# Swapping side chains on a nanobody against an NtrC family response regulator

The target is a DNA-binding NtrC family response regulator from an unclassified Rhodanobacter, possibly just one domain of it.

Target sequence: MANLAILIVEDQPDVRDSIERMVEQWPHVDVHSAEGFLSAAISINAMQRLDLLLSDLYFPDEMNGIDIADLAVRTHAEVAIVLFSADRQADIEGMREDYEFMQKPFNQEQLTVHVDNAFSKLRTSAEWLLGLSARDDFSLH

Starting nanobody, numbered sequentially along the chain: EVQLVESGGGLVQAGESLRLSCAASGSITYILEAGWYRQPPGKQREGVAAIDNNGNIAYAESVKGRFAISKANAKNTVYLQMNSLRPEDTAVYYCKVVWLRFEYWGQGTQVTVSS

Co-folded model of the target and the binder:
Amino acid sequence: MANLAILIVEDQPDVRDSIERMVEQWPHVDVHSAEGFLSAAISINAMQRLDLLLSDLYFPDEMNGIDIADLAVRTHAEVAIVLFSADRQADIEGMREDYEFMQKPFNQEQLTVHVDNAFSKLRTSAEWLLGLSARDDFSLH
Amino acid sequence: EVQLVESGGGLVQAGESLRLSCAASGSITYILEAGWYRQPPGKQREGVAAIDNNGNIAYAESVKGRFAISKANAKNTVYLQMNSLRPEDTAVYYCKVVWLRFEYWGQGTQVTVSS
Repeated sequence: MANLAILIVEDQPDVRDSIERMVEQWPHVDVHSAEGFLSAAISINAMQRLDLLLSDLYFPDEMNGIDIADLAVRTHAEVAIVLFSADRQADIEGMREDYEFMQKPFNQEQLTVHVDNAFSKLRTSAEWLLGLSARDDFSLH
Repeated sequence: EVQLVESGGGLVQAGESLRLSCAASGSITYILEAGWYRQPPGKQREGVAAIDNNGNIAYAESVKGRFAISKANAKNTVYLQMNSLRPEDTAVYYCKVVWLRFEYWGQGTQVTVSS
């Protein structure tokens, strides 16, 4: 029903455009872009809702995609995080378990799988899936 | 575009078994999280069984021990094995798949259990 609000953070224009084209193939998306920490922070604070952050892990200014992700989760209650880099995941310090990592390069299918994994980290149990109907039933008396 | 199609419903006698299938197609390429729900005549839809992204499974108390949820990712399909069926299990059964953040629902399949 509501569109998926996405923020892509990538300083290289060609890479940013490529990711935009990949996510624009999904149904019901609102895509936003930023090129570094400052512009990402402005977007994160201005958006009424952010559902998915796709961010490069490293930037030329030594700003860190983890810092952007931390800001996003502090600002938006249910934002899914995917961080990407050419580095191997094992070589990255400070990565939180709830942040999904995706190694460059990636294609449309790999992006979709990692994004789905990031969303699944926001859902914590089969009981949560099952229990949503019981809460709605209470409100329909 | 995404479609979920339930099948396997029908009319059976109390004590018999049925197996429901829910096949996903379109943009969904694999299933991580899914569930089965049912709407008895004149009642609200209720959860029956669910499987989460870690493979943990939950059941409603009324079906525990009789129903089993499973999935086959090679076939992009979720199943509900229903054993020892009772007349109170009569309902339209729906599958739900969660993909990206969206919930997708099937059209429903009727299960009728006569005494």

Every structure and binding effect here comes from computation, not measurement.

## 1. What does N to I at position 53 do?

This swap replaces a polar amide in the binder's CDR2 with a branched hydrocarbon. The starting design has no reliable placement on the target, so N53 has no contacts to go by.

The swap is disfavored by the calculation. The variant's position is just as uncertain, leaving no structural explanation, and the starting sequence remains the working design.

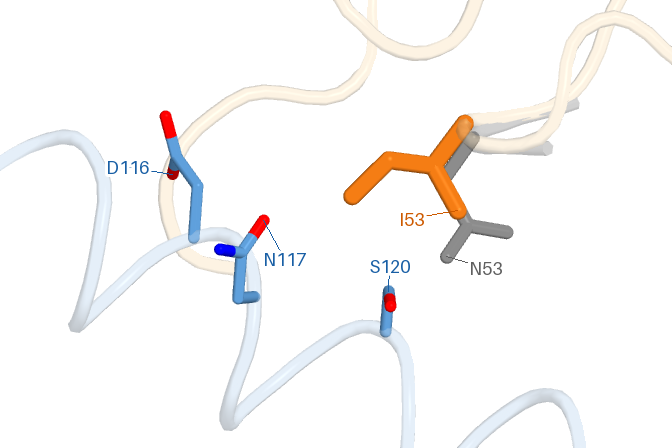
N to I at position 53 near target D116, N117 and S120, with the old binder laid onto the new pose, the old side chain in gray, the new one in orange and target residues in blue. Each close-up shows one of several predicted models, with close polar atoms joined by dashes; a bond that most other predictions lack is treated as absent in the text.

## 2. What about Y to F at position 30, L to E at position 32 and L to R at position 100?

The binder's CDR1 loses a hydroxyl and gains an acid, while CDR3 gains a positive charge. None of the old residues has a dependable partner.

The calculation disfavors the trio, and it is dropped. With the binding mode still unresolved, no single swap can be blamed.

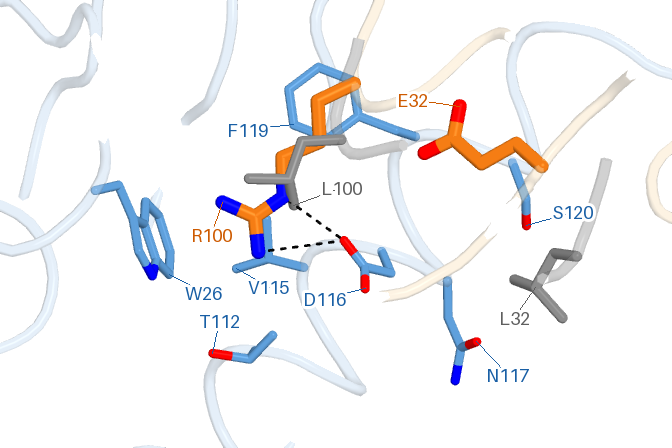
L to R at position 100 and L to E at position 32, with target W26, T112, D116 and N117.

## 3. How does W to H at position 99 fare?

A smaller, more polar ring replaces W99 in the binder's CDR3, whose contacts cannot yet be assigned.

The calculation shows little preference, so W99 stays. Neither version docks convincingly, which says little about what this position needs.

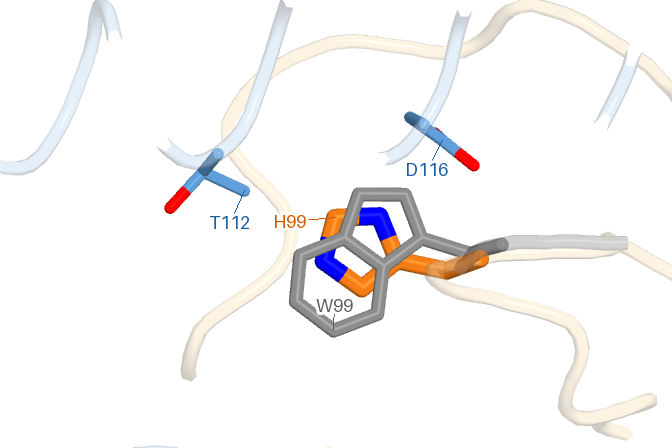
W to H at position 99, with target T112 and D116.

## 4. What comes of L to N at position 32, Y to A at position 59 and R to D at position 101?

These swaps make the binder's CDR1 more polar, remove a ring from CDR2 and reverse a charge in CDR3. Again, the old contacts are unknown.

The combination is favored by the calculation and becomes the working design, now with a credible pose. Binder N32 hydrogen-bonds to target D116 and S120, while A59 only grazes target L130. Binder D101 lies against target F119 and forms a salt bridge with R123, which an arginine would be expected to repel. Better polar matching is a plausible reason, though the swaps share the credit.

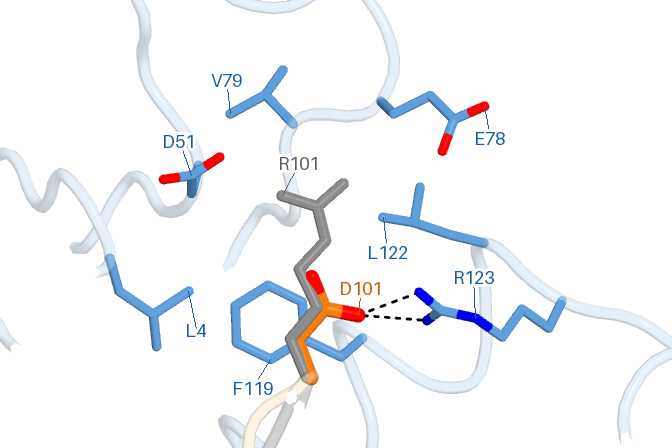
R to D at position 101, with target L4, F119, L122 and R123.

## 5. What happens with E to K at position 33 and V to F at position 98?

In CDR1, binder E33 hydrogen-bonds to target S120 and rests on L129. In CDR3, V98 just brushes target D116 and L129.

This pair is disfavored by the calculation and left behind. The pose becomes uncertain. Lysine cannot accept a hydrogen bond as glutamate can, and phenylalanine may crowd the interface, but the two effects cannot be separated.

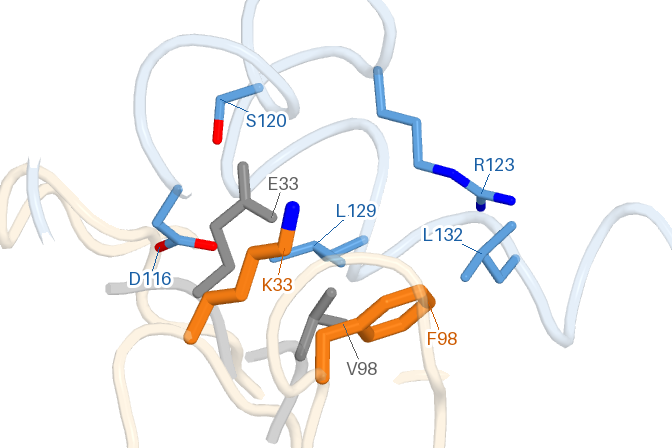
E to K at position 33 and V to F at position 98, with target D116, S120, R123 and L129.

## 6. What is the effect of A to L at position 50?

Binder A50, in CDR2, sets its methyl group against target L129 and L130.

The calculation strongly disfavors leucine, so alanine stays. The variant has no trustworthy placement. Although leucine matches its neighbors chemically, the surfaces probably sit too close to admit it.

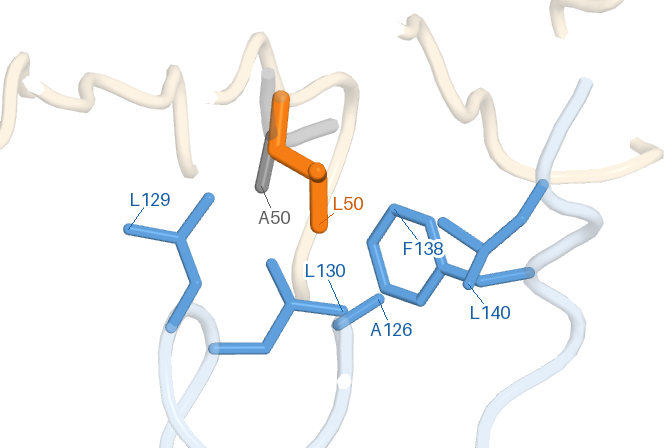
A to L at position 50, with target A126, L129 and L130.

## 7. And E to D at position 33?

Binder E33 still bonds to target S120 and touches L129. Aspartate offers the same charge on a side chain one carbon shorter.

The swap is strongly favored by the calculation and joins the working design. D33 keeps both contacts and adds packing and a hydrogen bond with target T124. Elsewhere, binder N53 gains a hydrogen bond to target S120, and D101 settles against target R123. The shorter acid likely reaches both hydroxyls while letting the surrounding loops fit more snugly.

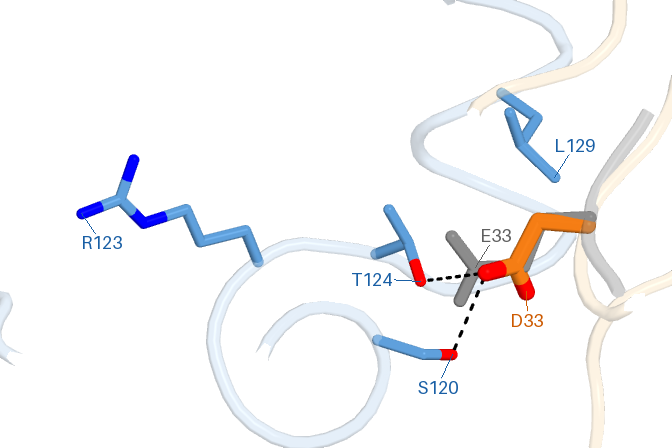
E to D at position 33, with target S120, R123, T124 and L129.

## 8. Where does Y to H at position 30 lead?

Binder Y30, in CDR1, makes only glancing contact with target V113.

The result is about even, and tyrosine is retained. H30 sits more fully on target V113, but binder N53 loses its hydrogen bond to target S120. The gain and loss may cancel.

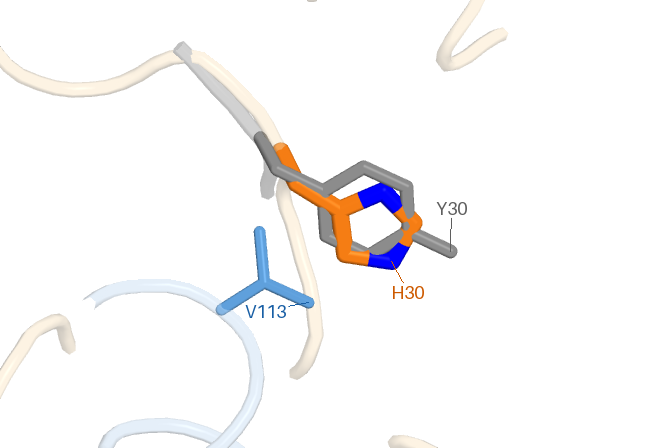
Y to H at position 30, with target V113.

## 9. What follows from A to F at position 50, L to S at position 100 and E to M at position 103?

Binder A50 now contacts target A126, L129 and L130. In CDR3, L100 nestles among target W26, T112, V115 and D116, with a backbone hydrogen bond to D116. Binder E103 scarcely reaches target W128.

The set is heavily disfavored by the calculation and discarded, with no clear pose remaining. Phenylalanine may overfill position 50, as leucine seemed to, and serine would leave much of L100's largely nonpolar pocket empty. Neither explanation is tested alone here.

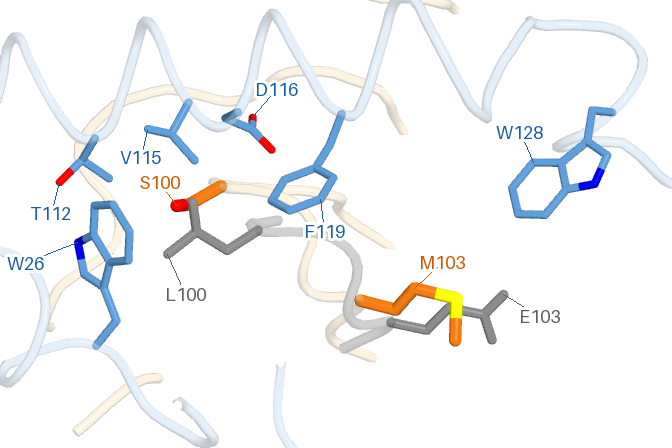
L to S at position 100 and E to M at position 103, shown by superposition with target W26, T112, V115, D116 and W128.

## 10. What does N to I at position 53 do in the current design?

The swap from step 1 returns, with binder N53 now hydrogen-bonded to target S120.

This time the calculation favors it, and I53 is carried forward. It lies along target N117, S120 and K121, while binder D52 ends up near the like-charged target E127. Broader packing apparently outweighs that repulsion and the lost bond. The contrast with step 1 suggests that isoleucine helps only once other residues hold the binder in place.

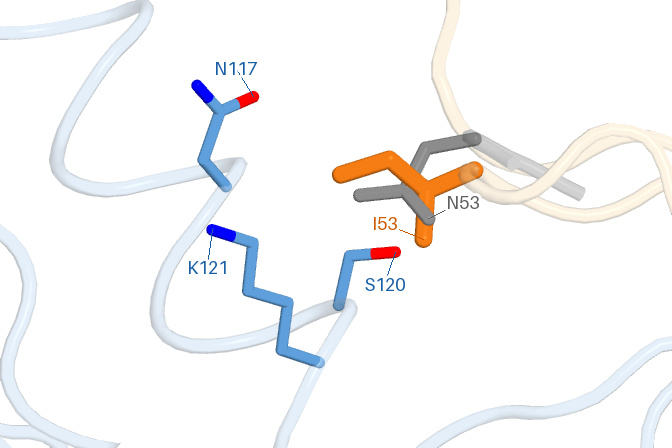
N to I at position 53, with target N117, S120 and K121.

## 11. How do D to M at position 52 and W to N at position 99 fare?

Binder D52, in CDR2, sits near target E127, rests on S125 and A126, and hydrogen-bonds to the A126 backbone. Binder W99 covers target P27 and T112.

The calculation disfavors the pair by a wide margin, so both old residues stay. The binder loses its defined placement. Any relief of charge repulsion probably cannot offset losing D52's hydrogen bond, W99's broad ring, or both.

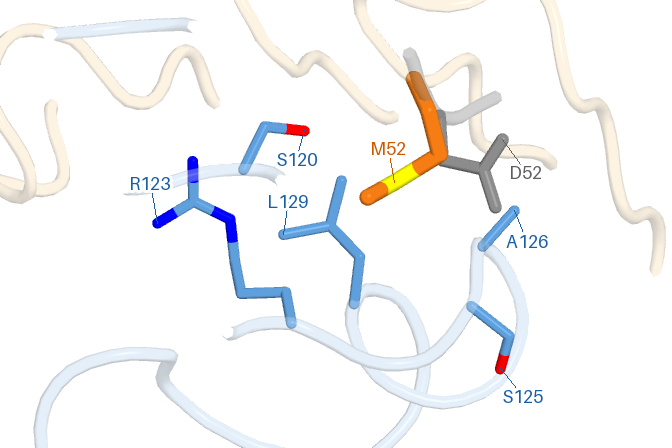
D to M at position 52, with target R123, S125, A126 and L129.

## 12. What about N to D at position 56?

Binder N56, in CDR2, only skims target A126. The swap adds a negative charge with little change in shape.

The calculation is essentially indifferent, and N56 is kept. Aspartate makes the same faint contact, probably too peripheral for its charge to matter.

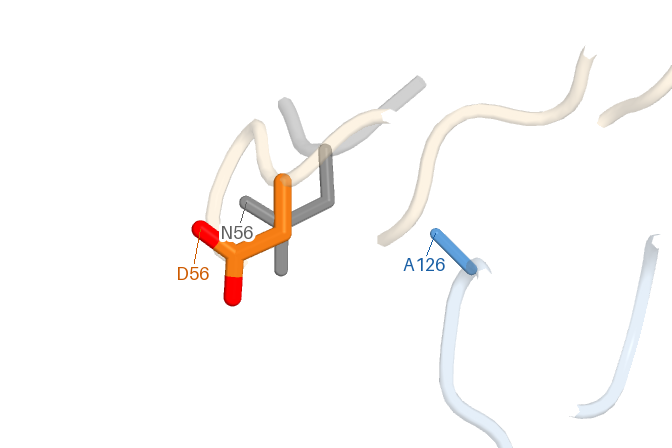
N to D at position 56, with target A126.

## 13. What comes of T to R at position 29 and Y to H at position 30?

Both positions lie in the binder's CDR1. T29 grazes target E109, and Y30 lightly touches target V113 and D116.

Together the swaps are favored by the calculation and enter the working design. H30 rests against target V113, and binder D52 is no longer close to target E127. R29 still only grazes target E109, although their opposite charges may attract at a distance. Histidine alone was neutral in step 8, but that was a different background, so arginine cannot take sole credit.

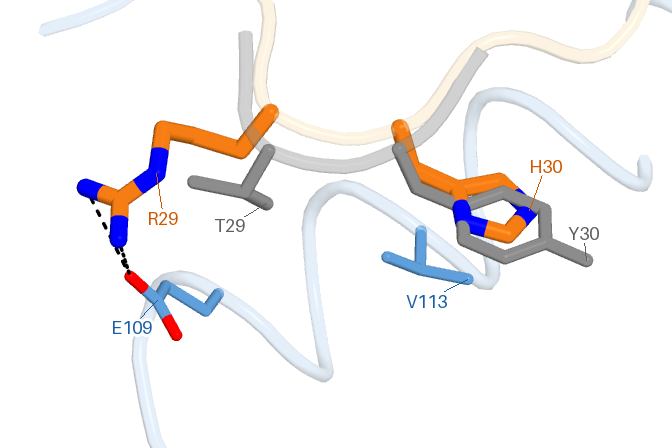
Y to H at position 30 and T to R at position 29, with target E109 and V113.

## 14. What happens with W to L at position 99, L to Y at position 100 and D to T at position 101?

These binder residues form the middle of CDR3. W99 covers target P27 and T112, L100 fills the pocket by target W26 and V115, and D101 contacts target F119 and pairs with R123.

This rewrite is strongly disfavored by the calculation and is not kept. The binder shifts: L99 moves onto target D116, and T101 touches target L4 and F119 without a salt bridge. Y100 adds hydrogen bonds to target T112 and R123, and binder D33 takes over the R123 salt bridge. Meanwhile, binder A50, D52 and I53 lose packing on target A126, S125 and K121, respectively. The new bonds apparently do not repay the disturbed fit.

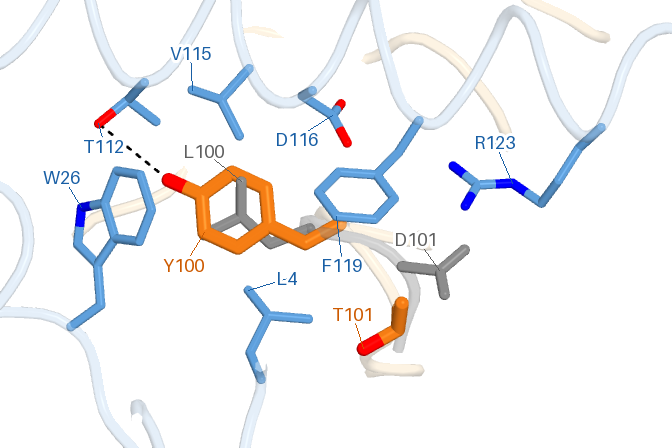
L to Y at position 100 and D to T at position 101, with target W26, T112, D116, F119 and R123.

## 15. What is the effect of F to L at position 102?

Binder F102, in CDR3, lays its ring against target M1, L4 and H28.

Leucine is disfavored by the calculation, so F102 remains. L102 touches target P27 instead of those partners. It is still hydrophobic, but probably lacks the reach and flat face to span the patch.

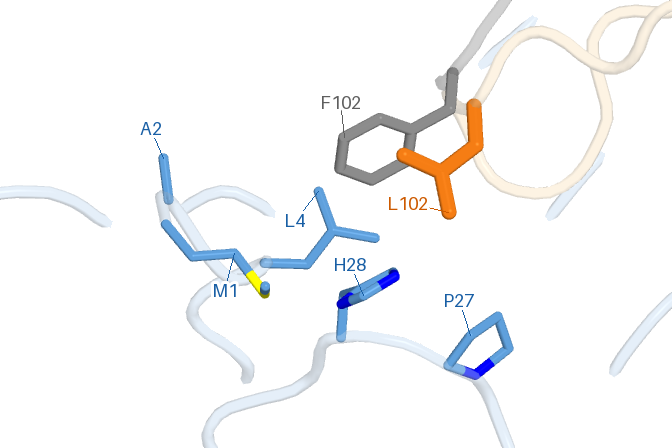
F to L at position 102, with target M1, L4, P27 and H28.

## 16. What follows from D to L at position 33, I to K at position 57 and E to R at position 103?

Binder D33 hydrogen-bonds to target S120 and sits against T124. I57 in CDR2 and E103 in CDR3 only brush target A126 and L132, respectively.

The calculation strongly disfavors the combination, leaving the working design unchanged. In a shifted pose, L33 meets target R123 and W128, and K57 grazes target S125. R103 contacts target W128, A134 and D137 and bonds to the backbones of G131 and R135. However, binder A50 and D52 both lose hold of target A126. Removing D33's polar anchor may let the binder slide, or R103 may pull it aside.

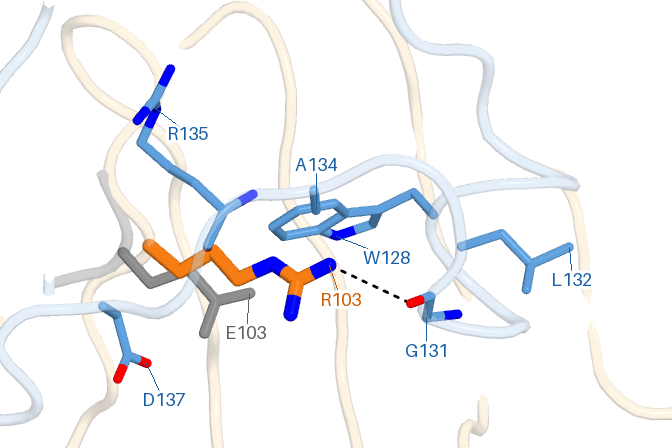
E to R at position 103, with target W128, G131, A134, R135 and D137.

## 17. How does N to Y at position 32 fare?

Binder N32, in CDR1, now hydrogen-bonds to target D116 and N117.

Tyrosine is sharply disfavored by the calculation, and N32 stays. No convincing pose survives. A compact amide can donate and accept hydrogen bonds close to the target helix, whereas the bulky ring probably cannot fit there.

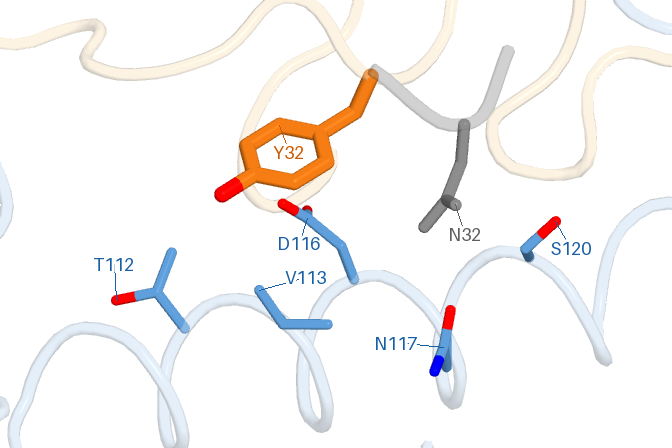
N to Y at position 32, with target V113, D116, N117 and S120.

## What does this target want from a binder?

The best design is the one from step 13, which has a confidently modelled interface and is strongly favored over the start. Its new residues are R29, H30, N32, D33, I53, A59 and D101.

Final sequence: EVQLVESGGGLVQAGESLRLSCAASGSIRHINDAGWYRQPPGKQREGVAAIDINGNIAAAESVKGRFAISKANAKNTVYLQMNSLRPEDTAVYYCKVVWLDFEYWGQGTQVTVSS

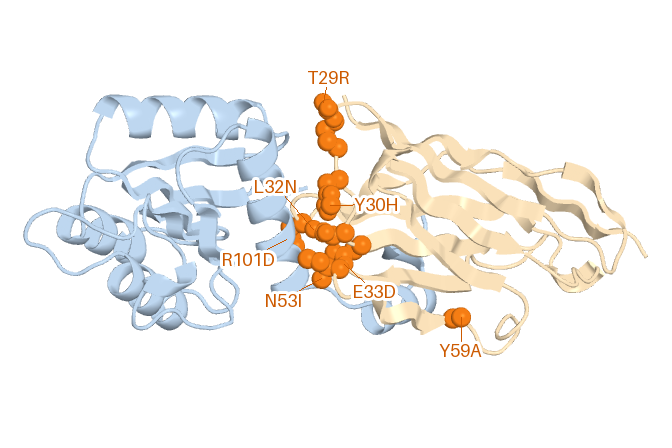
The final complex, with the target in pale blue, the binder in pale orange and side chains that differ from the start as orange spheres.

The predictions favor short polar side chains facing the target's D116 to T124 stretch: an amide at binder position 32 for D116 and N117, and an aspartate at 33 for S120. An acid at binder position 101 complements target R123, though it was never changed alone. With these in place, isoleucine at binder position 53 suits the surface along target N117, S120 and K121.

In CDR3, they favor keeping hydrophobic bulk: W99 on target P27 and T112, L100 by target W26 and V115, and F102 on target M1, L4 and H28. The evidence is most direct for F102. On the other side, binder position 50 appears to need something as small as alanine against target A126 and L129, with D52 bonding to the target's A126 backbone. Binder Y37 and A58 extend the contact to target S133 and L130, respectively, but were never varied.

The predictions argue against bulky residues at binder positions 32 and 50, replacing the short acid at 33, shrinking the CDR3 hydrophobes, and gaining new contacts at the cost of the fit around target A126.